# Designing a minibinder for the sheet face of prostaglandin E synthase 3

This site on prostaglandin E synthase 3 poses a mixed chemical problem. It is a β-sheet surface where aromatic rings lie among charged, mostly basic side chains, so a binder has to cover the rings while accommodating the charges and the exposed backbone. Every structure and binding change described here comes from a computer prediction, with none measured experimentally.

Target sequence: MARQHARTLWYDRPKYVFMEFCVEDSTDVHVLIEDHRIVFSCKNADGVEFYNEIEFYAKVNCKDSQDKRSGRSITCFVRKWKEKVAWPRLTKEDIKLLEKVSTKRPPPAMDDLDDDSDSADATST

Starting binder, 69 residues: ESNYEVYQFDLGDGRYAYLILEKDEPPYFLVRYDDGTIEEIPADGKSREEIKKMSDEEIIEFAKRLLSQ

Structure prediction before any mutation:
């Protein structure tokens, strides 16, 4: 096989998983999202072929999933079938080429809405 | 109308902003940096309806303004 695996980034959200195949200036891009897997293929600017087949950690809603393409990558928003269940990993099996993306800063709004850790227990005794 | 919309914007400085519109959720951006990291930014001060009336250029400038805070 002359095909290589594309570097893949992912980011877990309550209702979807963000995925990114990091191939610049890609051509012949094919993205197939199925209920339990994604199949990705493309060529880079040098004609090198890339192919990834990834079995998801859990079922997804392939009909409600989207991909976006740019000169830097192919980005997929893969809709979870069972929402608000955190995925410990993107795949059913561990795969070394997958990187979970960290955030530069967390969203601030959630800390203000449900912070019971500051409650005083002055009257419970 | 759709319960889930994603729009991609090239910020012109190596970053991409993905506007996320979900039903019953406040709108927000995911900003993808050159190093592969992501920043989540609430679209404070704008409703879903207000954002959908904005041009691409207005949305890009809004996202950049939020990022510079």
């Amino acid at each position: 096989m002359a095909r290589q695996h594309a570097r893949t980034l992912w980011y877990d959200r309550p209702k979807y998983v963000f995925m990114e195949f990091c191939v610049e200036d890609s051509t012949d891009v094919h993205v197939l999202i199925e209920d339990h897997r994604i199949v990705f293929s493309c060529k880079n600017a040098d004609g090198v072929e890339f192919y990834n087949e990834i079995e998801f950690y859990a079922k997804v809603n392939c009909k409600d999933s989207q991909d976006k393409r740019s000169g830097r990558s192919i980005t997929c928003f893969v809709r979870k079938w069972k929402e608000k269940v955190a995925w410990p990993r993107l795949t059913k099996e561990d795969i070394k080429l997958l990187e979970k993306v960290s955030t530069k800063r967390p969203p601030p709004a959630m800390d203000d809405l449900d912070d019971d850790s500051d409650s005083a227990d002055a009257t419970s005794t | 109308e759709s319960n889930y919309e994603v729009y991609q914007f090239d910020l012109g400085d190596g970053r991409y902003a993905y506007l996320i519109l979900e039903k019953d959720e406040p709108p927000y951006f995911l900003v993808r940096y050159d190093d592969g990291t992501i920043e989540e930014i609430p679209a404070d001060g704008k409703s879903r309806e207000e954002i959908k009336k904005m041009s691409d250029e207005e949305i890009i400038e809004f996202a950049k303004r939020l990022l510079s805070q």

The starting binder presents four strands to the target. Each mutant is compared with the reference, meaning the best design so far, and all substitutions are in the binder.

## 1. p.Glu22Ile

The substitution p.Glu22Ile, in strand 2, is predicted to diminish binding. Glutamate forms salt bridges with target Lys15 and Arg79, whereas isoleucine only rests against Lys15. Leaving these basic groups without that acidic partner is the likely cost, and the starting design remains the reference.

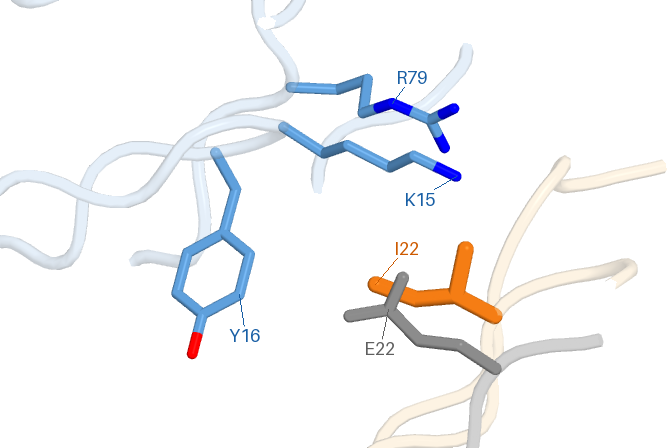
The p.Glu22Ile site, with the old side chain in gray, the new one in orange, and target Lys15, Tyr16 and Arg79 in blue. Dashes in these pictures mark polar contacts in a single prediction; some don't hold up in repeat predictions, and the text doesn't count them.

## 2. p.Ser2Pro

With p.Ser2Pro, in the N-terminal loop, predicted affinity rises sharply. Serine has no stable contact, while proline lies against target Gln66. Binder Asn3 and Tyr4 also gain hydrogen bonds to target Asp64, although binder Glu22 loses its bridge to target Lys15. Proline restricts the backbone and may hold this segment in a shape that suits the target. This mutant becomes the reference.

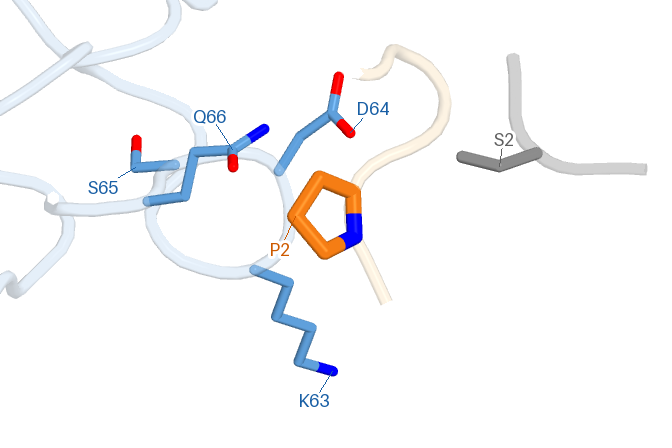
The p.Ser2Pro site near target Asp64, Ser65 and Gln66, with the old binder overlaid on the new pose.

## 3. p.Tyr33Asp, p.Thr37Tyr and p.Ile38Leu

Combining p.Tyr33Asp in strand 3 with p.Thr37Tyr and p.Ile38Leu in strand 4 greatly reduces predicted binding. Position 33 loses a glancing contact with target Arg72, and position 37 shifts from target Pro106 to Leu9. Binder Ile38 sits among target Tyr11, Phe18 and Val101 and pairs its backbone with Ser102; leucine instead meets Tyr11 and Glu20, with a backbone hydrogen bond to Tyr11. Strand 4 appears to have lost its pairing, though no single substitution can be blamed. None is kept.

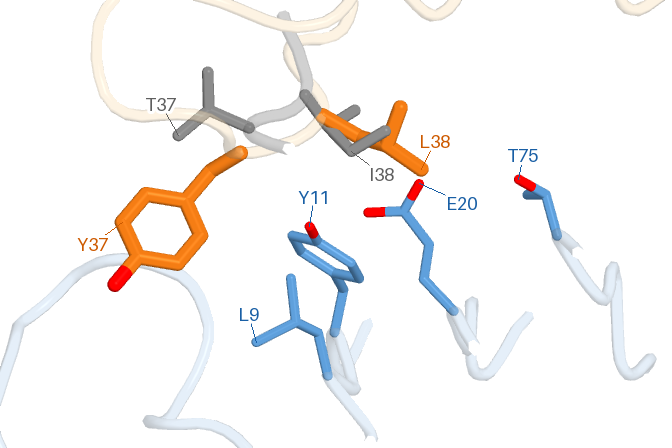
The p.Ile38Leu and p.Thr37Tyr sites near target Leu9, Tyr11 and Glu20, with the old binder overlaid on the new pose.

## 4. p.Tyr4Leu

After p.Tyr4Leu, in strand 1, predicted binding is essentially unchanged. Tyrosine contacts target Asp64, Gln66, Phe77 and Arg79. Leucine keeps Arg79 and the backbone hydrogen bond to Gln66, loses the bonds to the Asp64 and Phe77 backbone, and reaches target Tyr16. Binder Ile20 and Glu22 also settle against that ring, perhaps offsetting the losses. The reference keeps tyrosine.

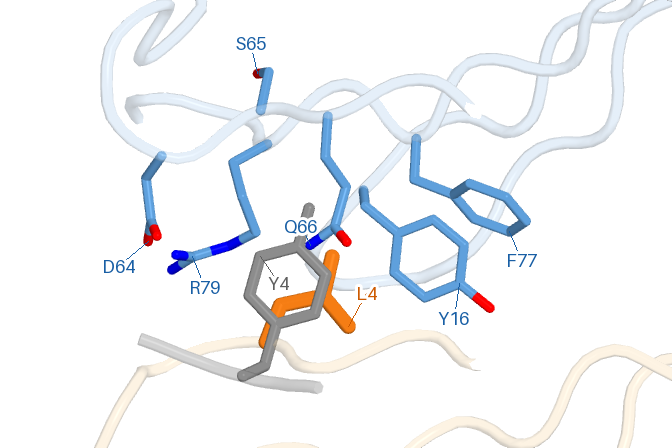
The p.Tyr4Leu site with target Tyr16, Asp64, Gln66, Phe77 and Arg79.

## 5. p.Asn3Asp

The p.Asn3Asp mutant, altered in the N-terminal loop, is expected to be a much weaker binder. Asparagine makes a backbone hydrogen bond to target Asp64, while aspartate puts a negative charge beside that carboxylate. Repulsion plausibly unsettles the segment, since binder Pro2 and Tyr4 both lose their packing against target Gln66. The substitution is dropped.

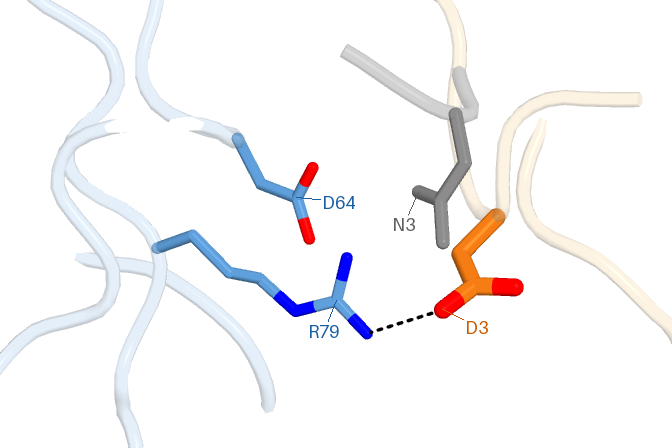
The p.Asn3Asp site with target Asp64 and Arg79.

## 6. p.Tyr4Trp

In strand 1, p.Tyr4Trp is predicted to boost binding. Tryptophan gives up tyrosine's packing against target Asp64 and Gln66 but spans Tyr16, Phe77 and Arg79, and it still hydrogen-bonds to the Asp64 backbone. Leucine also reaches target Tyr16, without benefit, so the advantage may lie in covering both rings while retaining a hydrogen-bond donor. This mutant, carrying Pro2 and Trp4, becomes the reference.

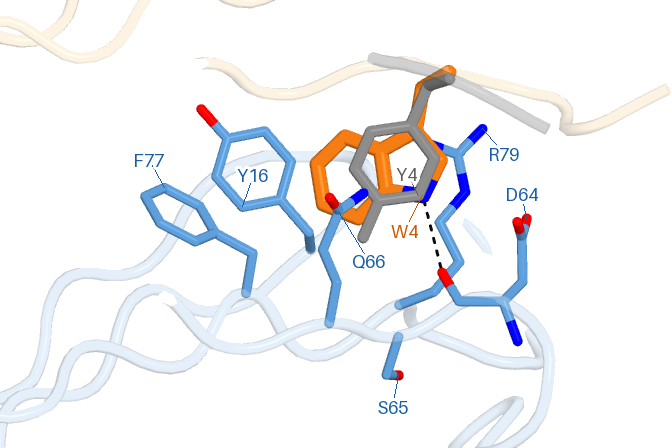
The p.Tyr4Trp site with target Tyr16, Asp64, Gln66, Phe77 and Arg79.

## 7. p.Leu30Met

The strand 3 substitution p.Leu30Met leaves predicted affinity about level. Leucine touches target Tyr16, whereas methionine reaches Tyr11, Phe18 and Phe77. Meanwhile binder Tyr18 loses target Phe18, and binder Tyr28 loses target Arg13. The flexible side chain seems to redistribute contacts without a net gain, and leucine stays.

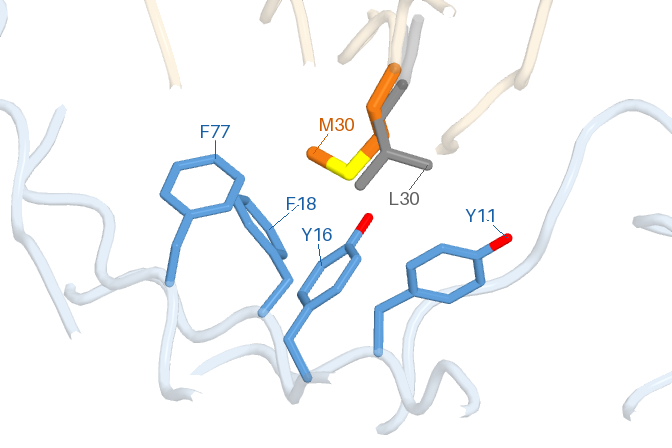
The p.Leu30Met site with target Tyr11, Tyr16, Phe18 and Phe77.

## 8. p.Glu22Val

With p.Glu22Val, in strand 2, predicted affinity falls steeply. The salt bridge to target Arg79 gives way to simple contact with Lys15. Like isoleucine, valine offers no charge to this basic patch, which supports the inference that the position needs an acid. The reference stands.

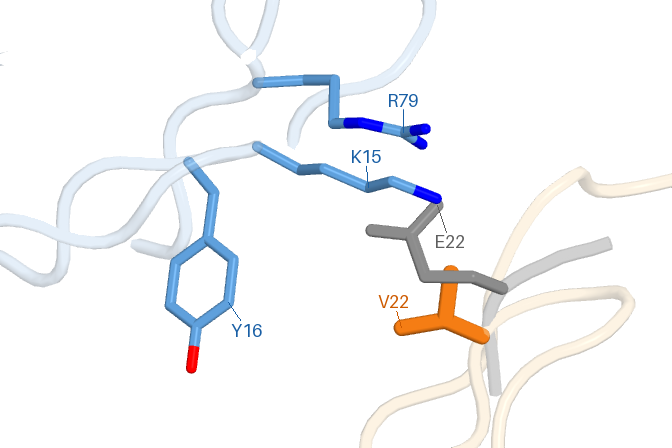
The p.Glu22Val site with target Lys15, Tyr16 and Arg79.

## 9. p.Asn3Lys, p.Leu30Phe and p.Glu40Tyr

The mutant carrying p.Asn3Lys, p.Leu30Phe and p.Glu40Tyr is expected to be a far weaker binder. In the N-terminal loop, lysine touches target Asp64 but lacks asparagine's hydrogen bond. In strand 3, phenylalanine exchanges target Tyr16 for Tyr11, Phe18 and Phe77. In strand 4, tyrosine lies against target Arg13, losing glutamate's salt bridge to it and hydrogen bond to Tyr11. The lost polar contacts may explain the decline, but the three effects cannot be separated here. All are discarded.

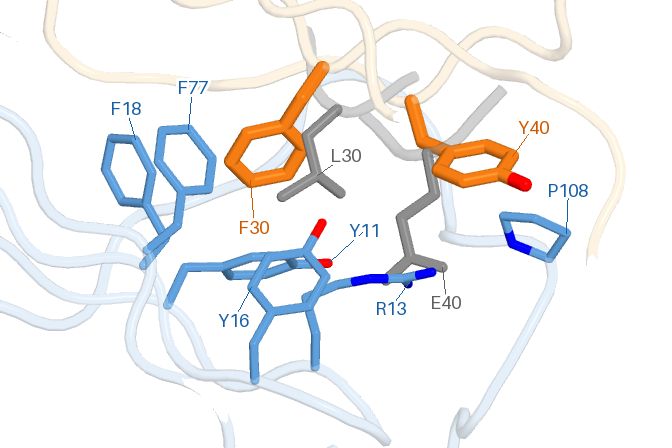
The p.Leu30Phe and p.Glu40Tyr sites with target Tyr11, Arg13, Tyr16, Phe18 and Phe77.

## 10. p.Thr37Asn

For p.Thr37Asn, in strand 4, predicted binding is about the same. Threonine leans on target Lys104, while asparagine only grazes Val101 and Ser102. No other contacts change, suggesting that this side chain contributes little. Threonine is retained.

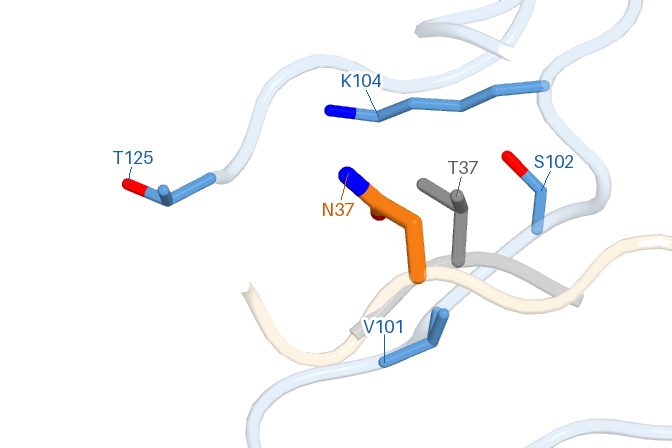
The p.Thr37Asn site with target Val101, Ser102 and Lys104.

## 11. p.Val6Gln

In strand 1, p.Val6Gln is predicted to diminish binding severely. Valine fits against target Gln66, Lys68 and Phe77 and makes a backbone hydrogen bond to Lys68. The mutant cannot be placed reliably on the target, so its contacts are unknown. A longer, polar side chain may be ill suited to this spot beside an aromatic ring. Valine stays.

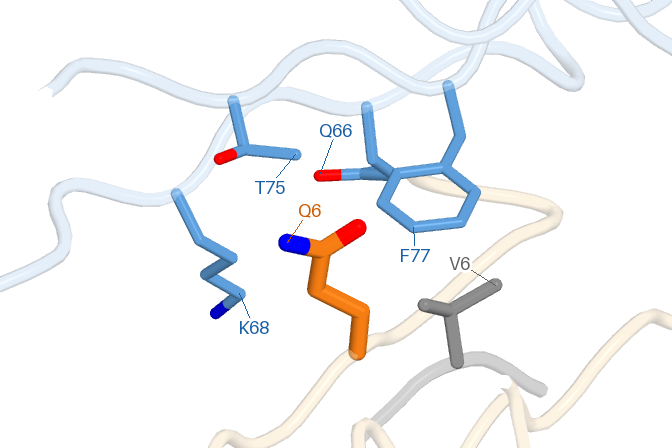
The p.Val6Gln site with target Gln66, Lys68, Thr75 and Phe77.

## 12. p.Val6Ile

At the same position, p.Val6Ile makes no appreciable difference to predicted binding. Isoleucine preserves the contacts with target Gln66, Lys68 and Phe77, including the backbone hydrogen bond. Both side chains are hydrophobic and β-branched, which probably makes them interchangeable on this strand. The reference is unchanged.

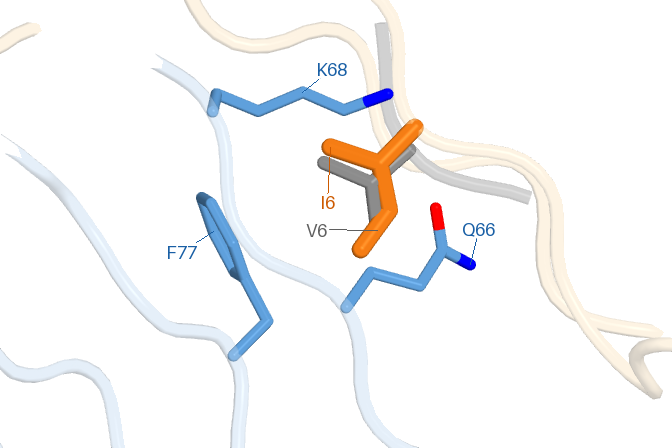
The p.Val6Ile site with target Gln66, Lys68 and Phe77.

## 13. p.Glu25Asp

With p.Glu25Asp, in the loop between strands 2 and 3, predicted affinity holds roughly steady. The shorter acid no longer packs against target Lys15 but still forms the salt bridge, so length appears to matter little here. This mutant is not adopted.

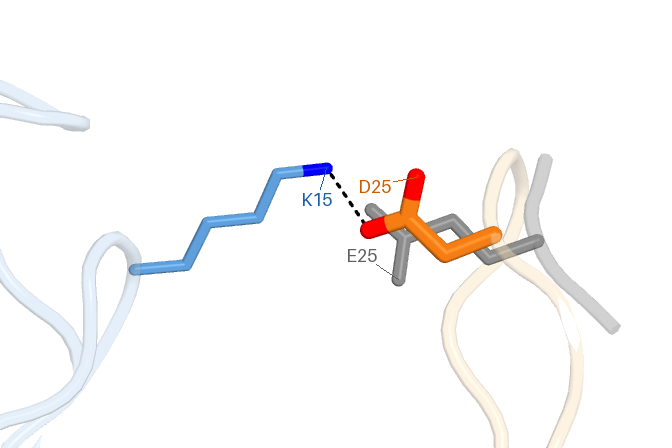
The p.Glu25Asp site with target Lys15.

## 14. p.Glu22Asp, p.Glu25Asp and p.Leu67Ile

When p.Glu22Asp, p.Glu25Asp and p.Leu67Ile are combined, predicted binding is improved. In strand 2, binder Asp22 bridges both target Lys15 and Arg79, where the reference's glutamate bridges only Arg79. Binder Asp25 keeps the loop's bridge to Lys15, and position 67, in helix 2, has no stable target contact before or after.

The double bridge is a plausible explanation, since p.Glu25Asp alone is neutral, but neither of the other substitutions is tested separately. All three enter the reference.

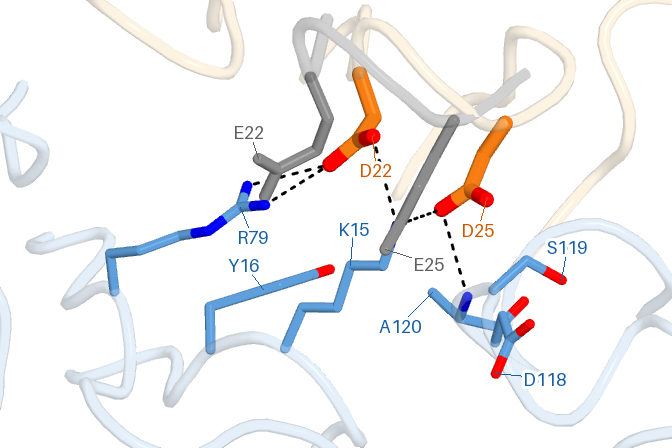
The p.Glu22Asp and p.Glu25Asp sites with target Lys15, Tyr16 and Arg79.

## 15. p.Glu40Tyr

The strand 4 mutant p.Glu40Tyr is expected to be a weaker binder. Glutamate hydrogen-bonds to target Tyr11 and pairs with the charge of Arg13; tyrosine merely lies against Arg13 and Pro108. Ring packing apparently cannot replace those polar contacts, which may also account for part of the decline in mutant 9. Glutamate is kept.

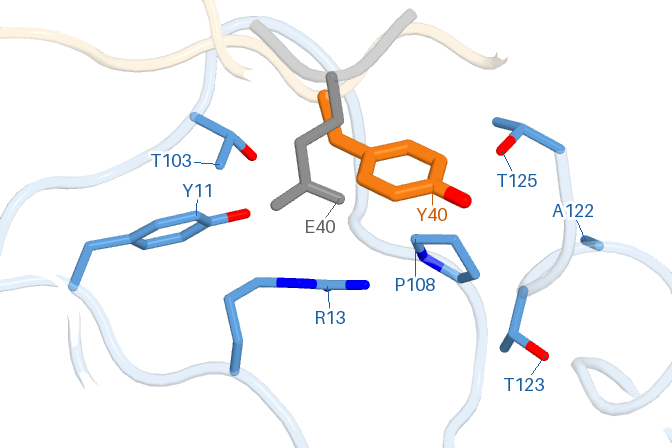
The p.Glu40Tyr site with target Tyr11, Arg13 and Pro108.

## 16. p.Ile20Met, p.Arg32Lys and p.Ile38Val

Together, p.Ile20Met, p.Arg32Lys and p.Ile38Val, in strands 2, 3 and 4 respectively, are predicted to diminish binding greatly. Methionine keeps target Phe77 and adds Tyr16, and lysine retains the salt bridge to target Glu20. Valine preserves both the packing against target Tyr11, Phe18 and Val101 and the backbone pairing. Binder Tyr28 loses a hydrogen bond to target Tyr16, but other bonds form, and the contacts do not explain so large a drop. The set is not carried forward.

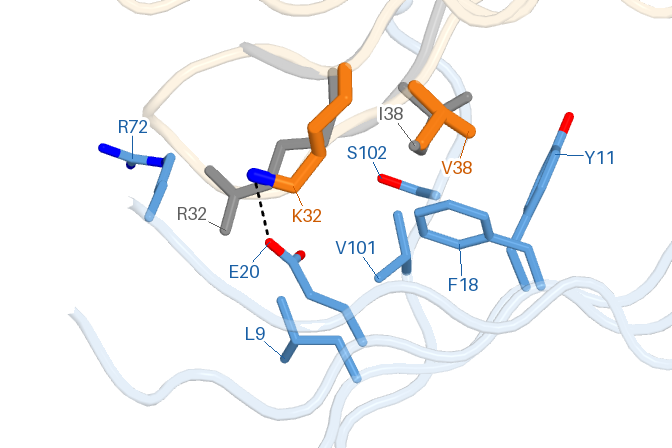
The p.Ile38Val and p.Arg32Lys sites with target Tyr11, Phe18, Glu20, Arg72 and Val101.

## The resulting design

The best design is mutant 14, which carries p.Ser2Pro, p.Tyr4Trp, p.Glu22Asp, p.Glu25Asp and p.Leu67Ile. It is expected to be a much stronger binder than the starting design, and its interface is modelled with confidence.

Final sequence: EPNWEVYQFDLGDGRYAYLILDKDDPPYFLVRYDDGTIEEIPADGKSREEIKKMSDEEIIEFAKRLISQ

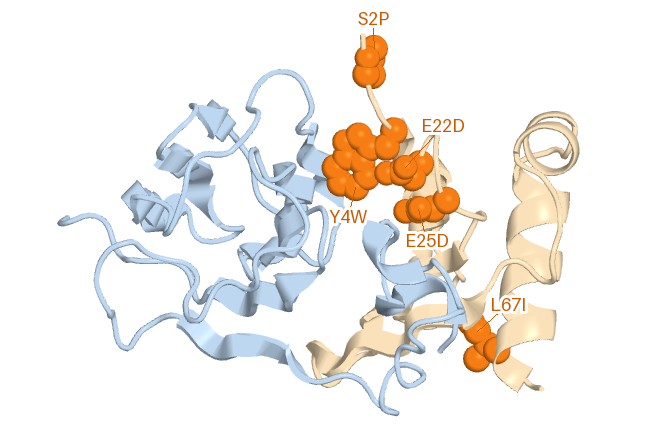
The whole final complex, with the target in pale blue, the binder in pale orange and the side chains that differ from the start as orange spheres.

## What this target wants from a binder

Near the binder's N-terminus, the predictions favor proline at position 2 and a neutral hydrogen-bonding residue, asparagine, at 3 beside target Asp64. They prefer tryptophan at 4, across target Tyr16, Phe77 and Arg79, and valine or isoleucine at 6.

Acids are favored opposite the target's basic residues: binder position 22 facing Lys15 and Arg79, and 40 facing Arg13, with either acid serving at 25. Binder Ile38, which covers target Tyr11, Phe18 and Val101 and pairs with the Ser102 and Lys104 backbone, looks worth preserving, although it is only changed in combinations. Positions 30 and 37 tolerate methionine and asparagine, respectively.

The predictions disfavor an acid at binder position 3, glutamine at 6, branched hydrophobic residues at 22 and tyrosine at 40. On this surface, new packing is not expected to repay the loss of a well-placed salt bridge.